# Replacements in a nanobody against a Kordia HPt domain-containing protein

The target is an HPt domain-containing protein from Kordia: MQLDSPNLSYIKELADGDAEFEASLIAILKKELPKEKEAFLESIRKQNYQNSAAHVHKIKHKISILGLEKSYDFAIAFEEDLKNDNPEQYDTFLKILQNMEEFLTTI

The starting nanobody, numbered sequentially along its chain: EVQLVESGGGVVQPGGSLRLSCAASGFTSNYIGMYWYRQAAGIERELIASILRTGSIRYVKSVKGRFTISRDNSENTMYLQMNSLRAEDTGLYYCATLVYDREAGSLTDHWGQGTLVTVSS

In silico complex, binder last:
């Protein structure tokens, strides 16, 4: 799967020139993503894949907001895989998370 | 507390019309958008229409031109006008919203319980 790159196009569309909204949403992403990533990683280490699916569910909203349409479709499928105790595509999801975190440090 | 309550589902013949309502409460301007999803038997919920905080509206191809989403801010209610209904539109229809909380640093989806639409002759 070819991964898309995080961007601000959707955030800027949602904000429509409202700088306070844009800043607030970016701050939420910066604050929540590391916590959700750590919770996801812990659930994987414990092989609690039902809980992992719940974490993916929360994280996919942030994937969508960062303009990652292809990664969002992947996250939907990965969430279902985890509900069926299948973590096979874990490395791909982790790369999506790393890309999102790296992008957030640049803004 | 965010609450979403759908209504307006029912049984209708092919070619008919229904208007769904989603009464919302527990949020004001701190949301991303409001959405209609549907779920046919044996498949995952699919997004069919959205109205963003900006008023921007989007539809999936299968409903575009037949369904119209709107929102009445004075009653905090979203609507889905469904025209030219087909058998494949049968399913459970949910409204949803994505709410943010700046203080908590959270972004959370909220869902209604769904309203059933059956299109059959």

Every structure and binding outcome here is predicted from a modeled interface, not measured.

## Trial 1: L52R

The binder's L52, in CDR2, rests against target L14. What happens when arginine replaces it?

The predicted gain is large, and this design becomes the template for further replacements. The binder shifts, and R52 lies against target Y10, hydrogen-bonds to the side chain and backbone of S64, and forms a salt bridge with E69. These polar links, impossible for leucine, probably help, as may the new pose.

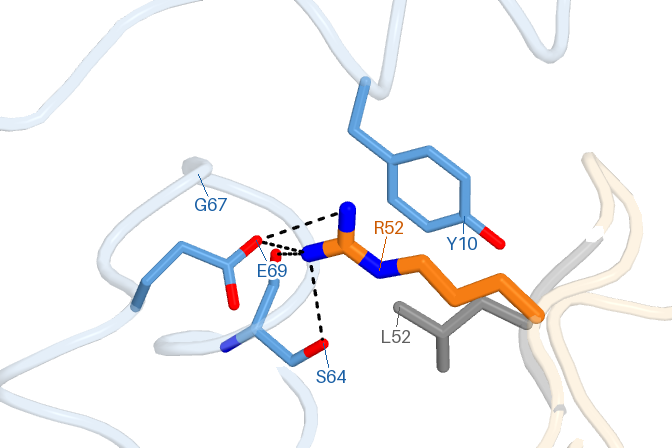
L52R near target Y10, S64, G67 and E69 (blue), with the old side chain gray, the new one orange and the old binder laid onto the new pose. Each close-up shows one of several predicted models, with close polar atoms joined by dashes; the text counts only contacts that most of the models share.

## Trial 2: I32V

In CDR1, I32 touches target Y10, L14 and I65, and its backbone hydrogen-bonds to Y10. How does valine compare?

It underperforms in silico. V32 keeps the other contacts but loses target L14, suggesting that isoleucine's extra carbon helps span this hydrophobic patch.

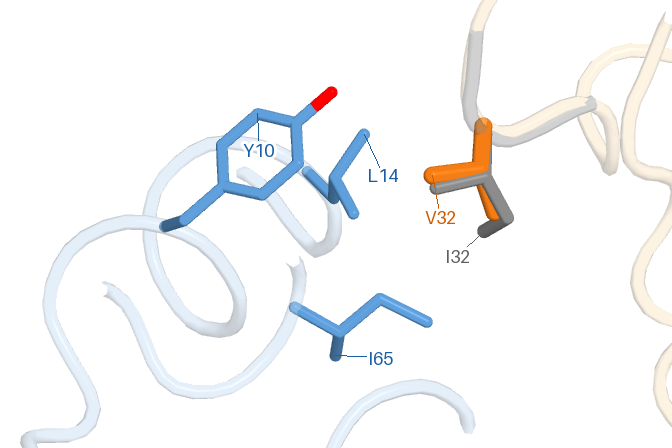
I32V with target Y10, L14 and I65.

## Trial 3: Y35W + R52K + G105D

CDR1's Y35 leans on target H61, binder R52 engages Y10, S64 and E69, and CDR3's G105 grazes I28, K31 and E32. What comes of replacing all three?

The calculation strongly disfavors the set. W35 still meets target H61 and D105 pairs with K31, but K52 loses the S64 hydrogen bonds while keeping the E69 salt bridge. Charge alone may be insufficient at 52, though the other replacements could share the blame.

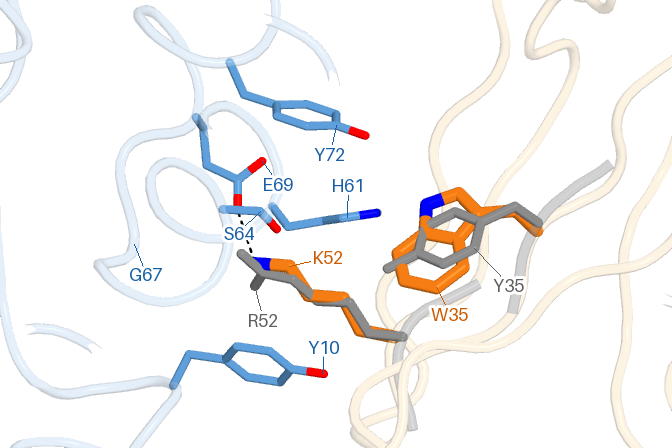
R52K and Y35W with target Y10, H61, S64, G67, E69 and Y72.

## Trial 4: N30R + Y100F + D109E

CDR1's N30 only brushes target F21. In CDR3, Y100 contacts target F21, S24, L25 and I28, hydrogen-bonding to S24, while D109 hydrogen-bonds to target H57 and H61. How does this combination fare?

It is favored by the calculation, and all three replacements enter the template. R30 forms a salt bridge with target D18, bonds to the L14 backbone and lies against F21. F100 gives up the hydrogen bond but keeps its neighbors, and E109 adds close contact with both histidines. Longer reach at 30 and 109 plausibly helps, but no single replacement can be credited.

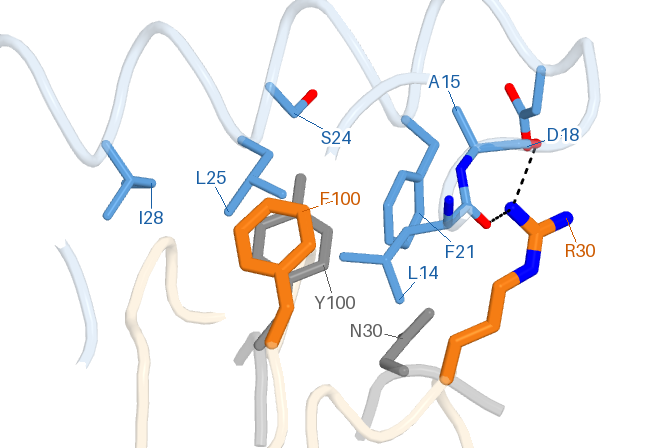
Y100F and N30R with target L14, A15, D18, F21, S24, L25 and I28.

## Trial 5: M34D + L98Y + G105E

CDR1's M34 has no lasting target contact, while in CDR3, L98 meets target H61 and G105 skims I28 and E32. What do two acids and a tyrosine bring?

They bring a predicted loss, although Y98 adds target I65 and a hydrogen bond to K62, and E105 makes a backbone hydrogen bond with K31. Position 34 usually faces a nanobody's core, so a buried charge may be the cost.

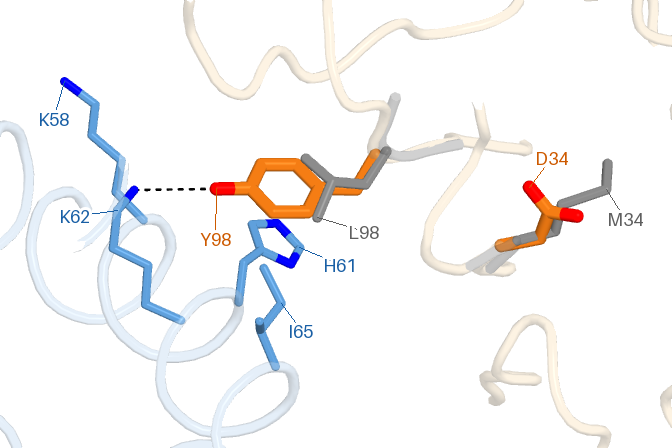
L98Y and M34D with target K58, H61, K62 and I65.

## Trial 6: R30W + R53N + F100W

Binder R30 engages target L14, D18 and F21, CDR2's R53 meets Y10 and L14, and binder F100 covers F21, S24, L25 and I28. How do two tryptophans and an asparagine compare?

They underperform by a wide margin in silico. W30 retains only target F21, N53 retains only L14, and W100 loses L25. Binder R102 also parts from target D18, so lost charge pairing may contribute.

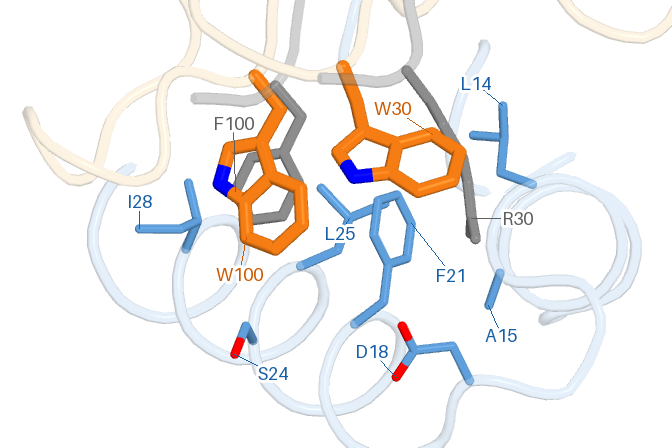
F100W and R30W with target L14, A15, D18, F21, S24, L25 and I28.

## Trial 7: R53G

Binder R53 touches target L14 and bonds to Y10 through its backbone. Does removing the side chain matter?

The prediction is about the same, and the template keeps R53. The backbone bond survives, while binder R30 and T54 settle against target L14, perhaps compensating.

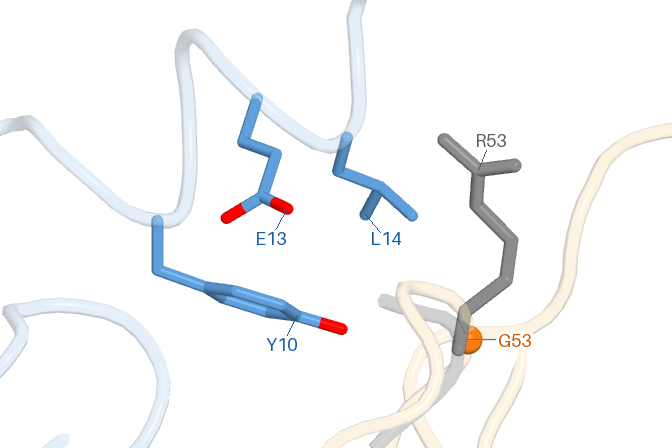
R53G with target Y10, E13 and L14.

## Trial 8: Y31V + R52H + S106F

CDR1's Y31 grazes target L14, CDR3's S106 grazes I28 and E32, and binder R52 holds Y10 and S64. Where do these replacements lead?

A large predicted loss follows. V31 and F106 remain peripheral, while H52 keeps target Y10 but loses S64. Histidine may be too short to make those hydrogen bonds, though its effect is not isolated.

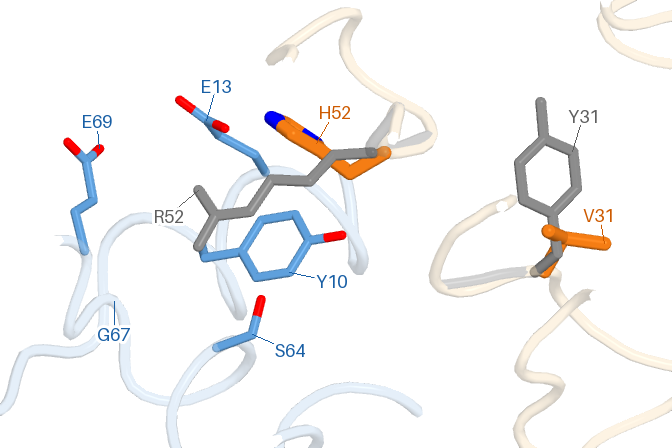
R52H and Y31V with target Y10, E13, S64, G67 and E69.

## Trial 9: Y35L

Binder Y35 sits against target H61. What if leucine takes its place?

Leucine is strongly disfavored by the calculation. It makes only glancing contact with target H61 and Y72, and binder E109 fits less closely against H57. A broad aromatic ring probably suits the histidine better.

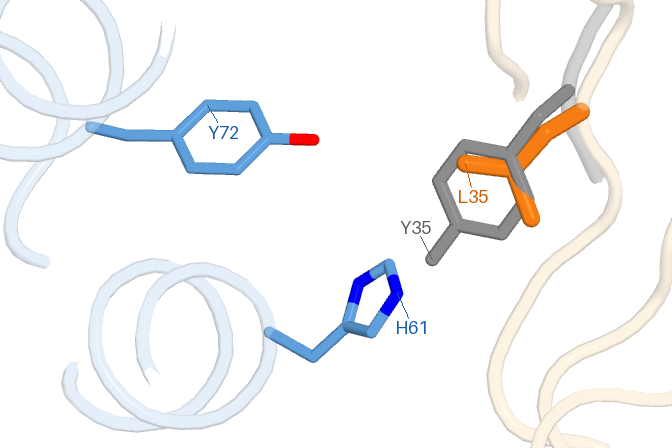
Y35L with target H61 and Y72.

## Trial 10: I32P + Y35R + R52Y

Binder I32 contacts target Y10, L14 and I65, binder Y35 meets H61, and binder R52 joins Y10 and S64. What results from changing them together?

The design greatly underperforms in silico. In an altered pose, P32 has no stable contact, R35 just brushes target Y72, and Y52 rests on target E69. Disturbing several anchors at once likely explains the loss.

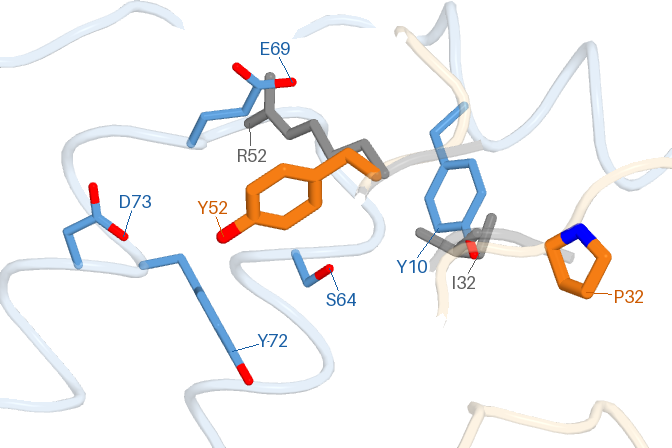
R52Y and I32P with target Y10, S64, E69, Y72 and D73, the old binder laid onto the new pose.

## Trial 11: Y35K

How does lysine do in place of binder Y35, whose ring meets target H61?

The predicted loss is large. K35 hydrogen-bonds to H61, but binder E109 loses its hold on that histidine. The new bond seems a poor trade for the ring and the glutamate's contacts.

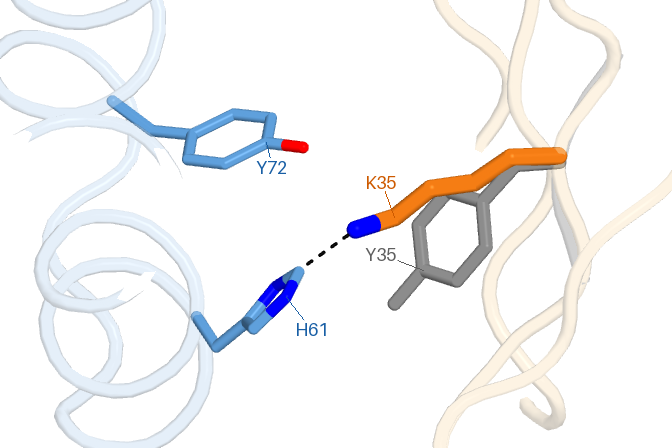
Y35K with target H61 and Y72.

## Trial 12: G33S

CDR1's G33 makes no consistent contact with the target. What does serine change?

The calculation is essentially indifferent, and glycine stays. S33 skims target Y10, and binder Y35 gains a hydrogen bond to H61. There appears to be room for a small side chain, with little reward.

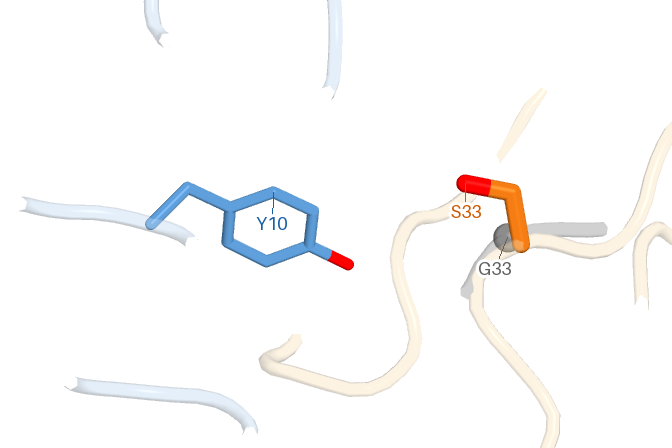
G33S with target Y10.

## Trial 13: R52L + R53S + F100Y

Binder R52 meets target Y10 and S64, binder R53 meets Y10 and L14, and binder F100 spans F21, S24, L25 and I28. What follows two reversions and a serine?

The combination is disfavored by the calculation. L52 loses target S64, S53 hydrogen-bonds to Y10 but leaves L14, and Y100 regains its S24 bond while losing L25. Given trial 1, removing R52 is a likely contributor.

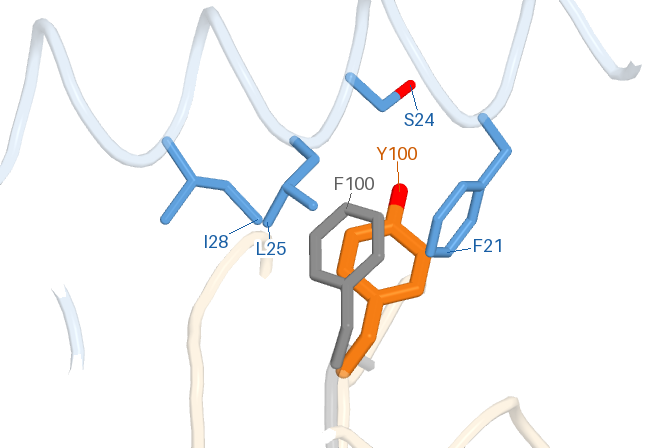
F100Y with target F21, S24, L25 and I28.

## Trial 14: T54L

CDR2's T54 lies against target Y10 and E13. How does a larger, nonpolar residue fare?

It gives a predicted loss. L54 keeps both neighbors, but binder I32 loses target L14 and binder R52 loses its bond to the S64 side chain. The extra bulk may unsettle these nearby anchors.

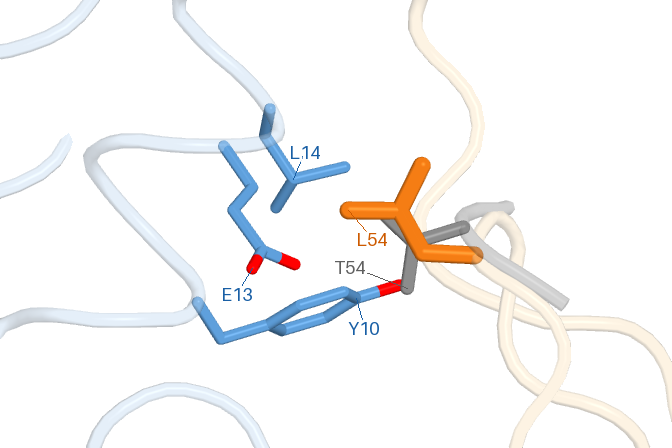
T54L with target Y10, E13 and L14.

## Trial 15: Y35T + R58F + S106M

Binder Y35 contacts target H61, and binder S106 brushes I28 and E32. CDR2's R58 forms salt bridges with target E69 and D73 and leans on Y72. Which way do these replacements move the prediction?

The template outperforms this variant in silico. T35 loses target H61, F58 trades the salt bridges for contact with D73 and I76, and M106 stays marginal. Either the missing ring at 35 or the missing charge at 58 could be responsible.

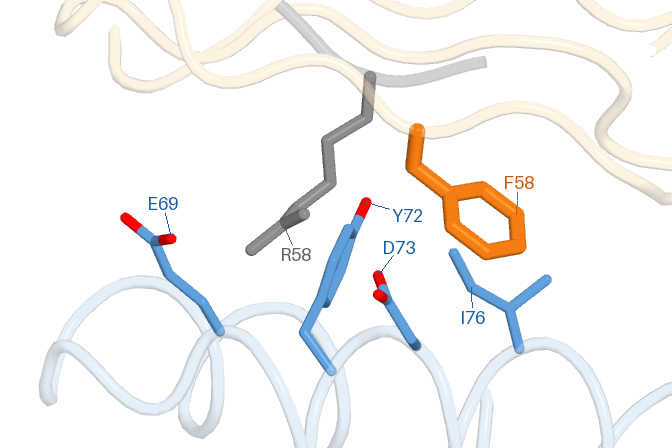
R58F with target E69, Y72, D73 and I76.

## Trial 16: G105E

Binder G105 lightly touches target I28 and E32. What does glutamate do on its own?

There is no clear predicted gain or loss, so the template stands. E105 forms a salt bridge with target K31, perhaps too exposed to water to add much. This suggests that trial 5's loss involves M34D or L98Y.

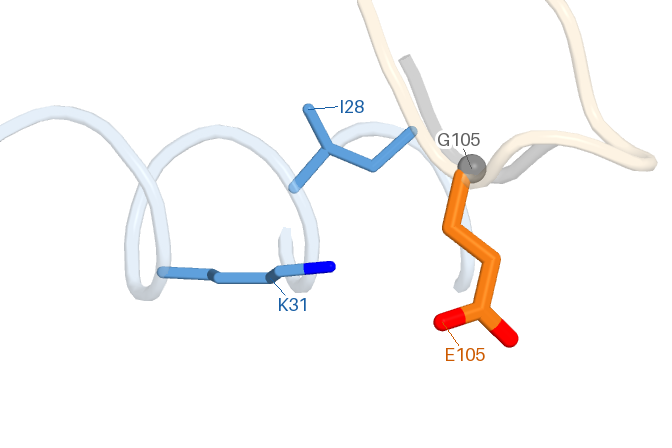
G105E with target I28 and K31.

## The resulting design

The best design carries N30R + L52R + Y100F + D109E and far outperforms the start in silico, with a confidently predicted interface: EVQLVESGGGVVQPGGSLRLSCAASGFTSRYIGMYWYRQAAGIERELIASIRRTGSIRYVKSVKGRFTISRDNSENTMYLQMNSLRAEDTGLYYCATLVFDREAGSLTEHWGQGTLVTVSS

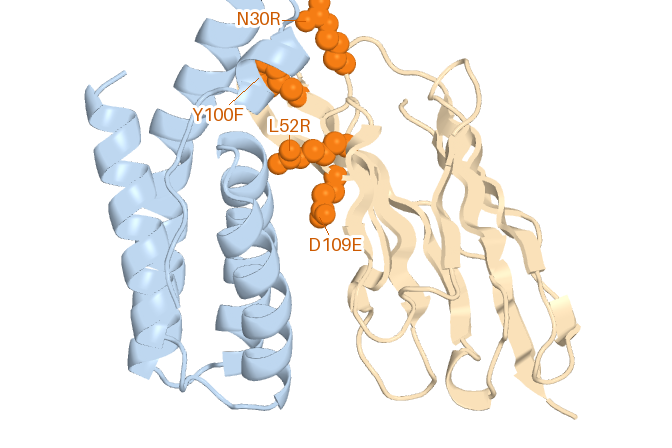
The final complex, with the target pale blue, the binder pale orange and side chains that differ from the start as orange spheres.

## What this target wants from a binder

The predictions most clearly favor arginine at binder position 52, reaching target Y10 and S64; tyrosine at 35, against H61; and isoleucine at 32, spanning L14 and I65. They also prefer threonine to leucine at 54.

As a group, they favor arginine at 30 near target D18, phenylalanine at 100 on the F21, L25 and I28 patch, and glutamate at 109 beside H57 and H61. Arginine at 58 appears to suit target E69 and D73, though it is never tested alone.

The calculations argue against nonaromatic residues at 35, shortening I32 and giving up R52. Single replacements at 33, 53 and 105 change little, and a new hydrogen bond or salt bridge does not by itself ensure stronger predicted binding.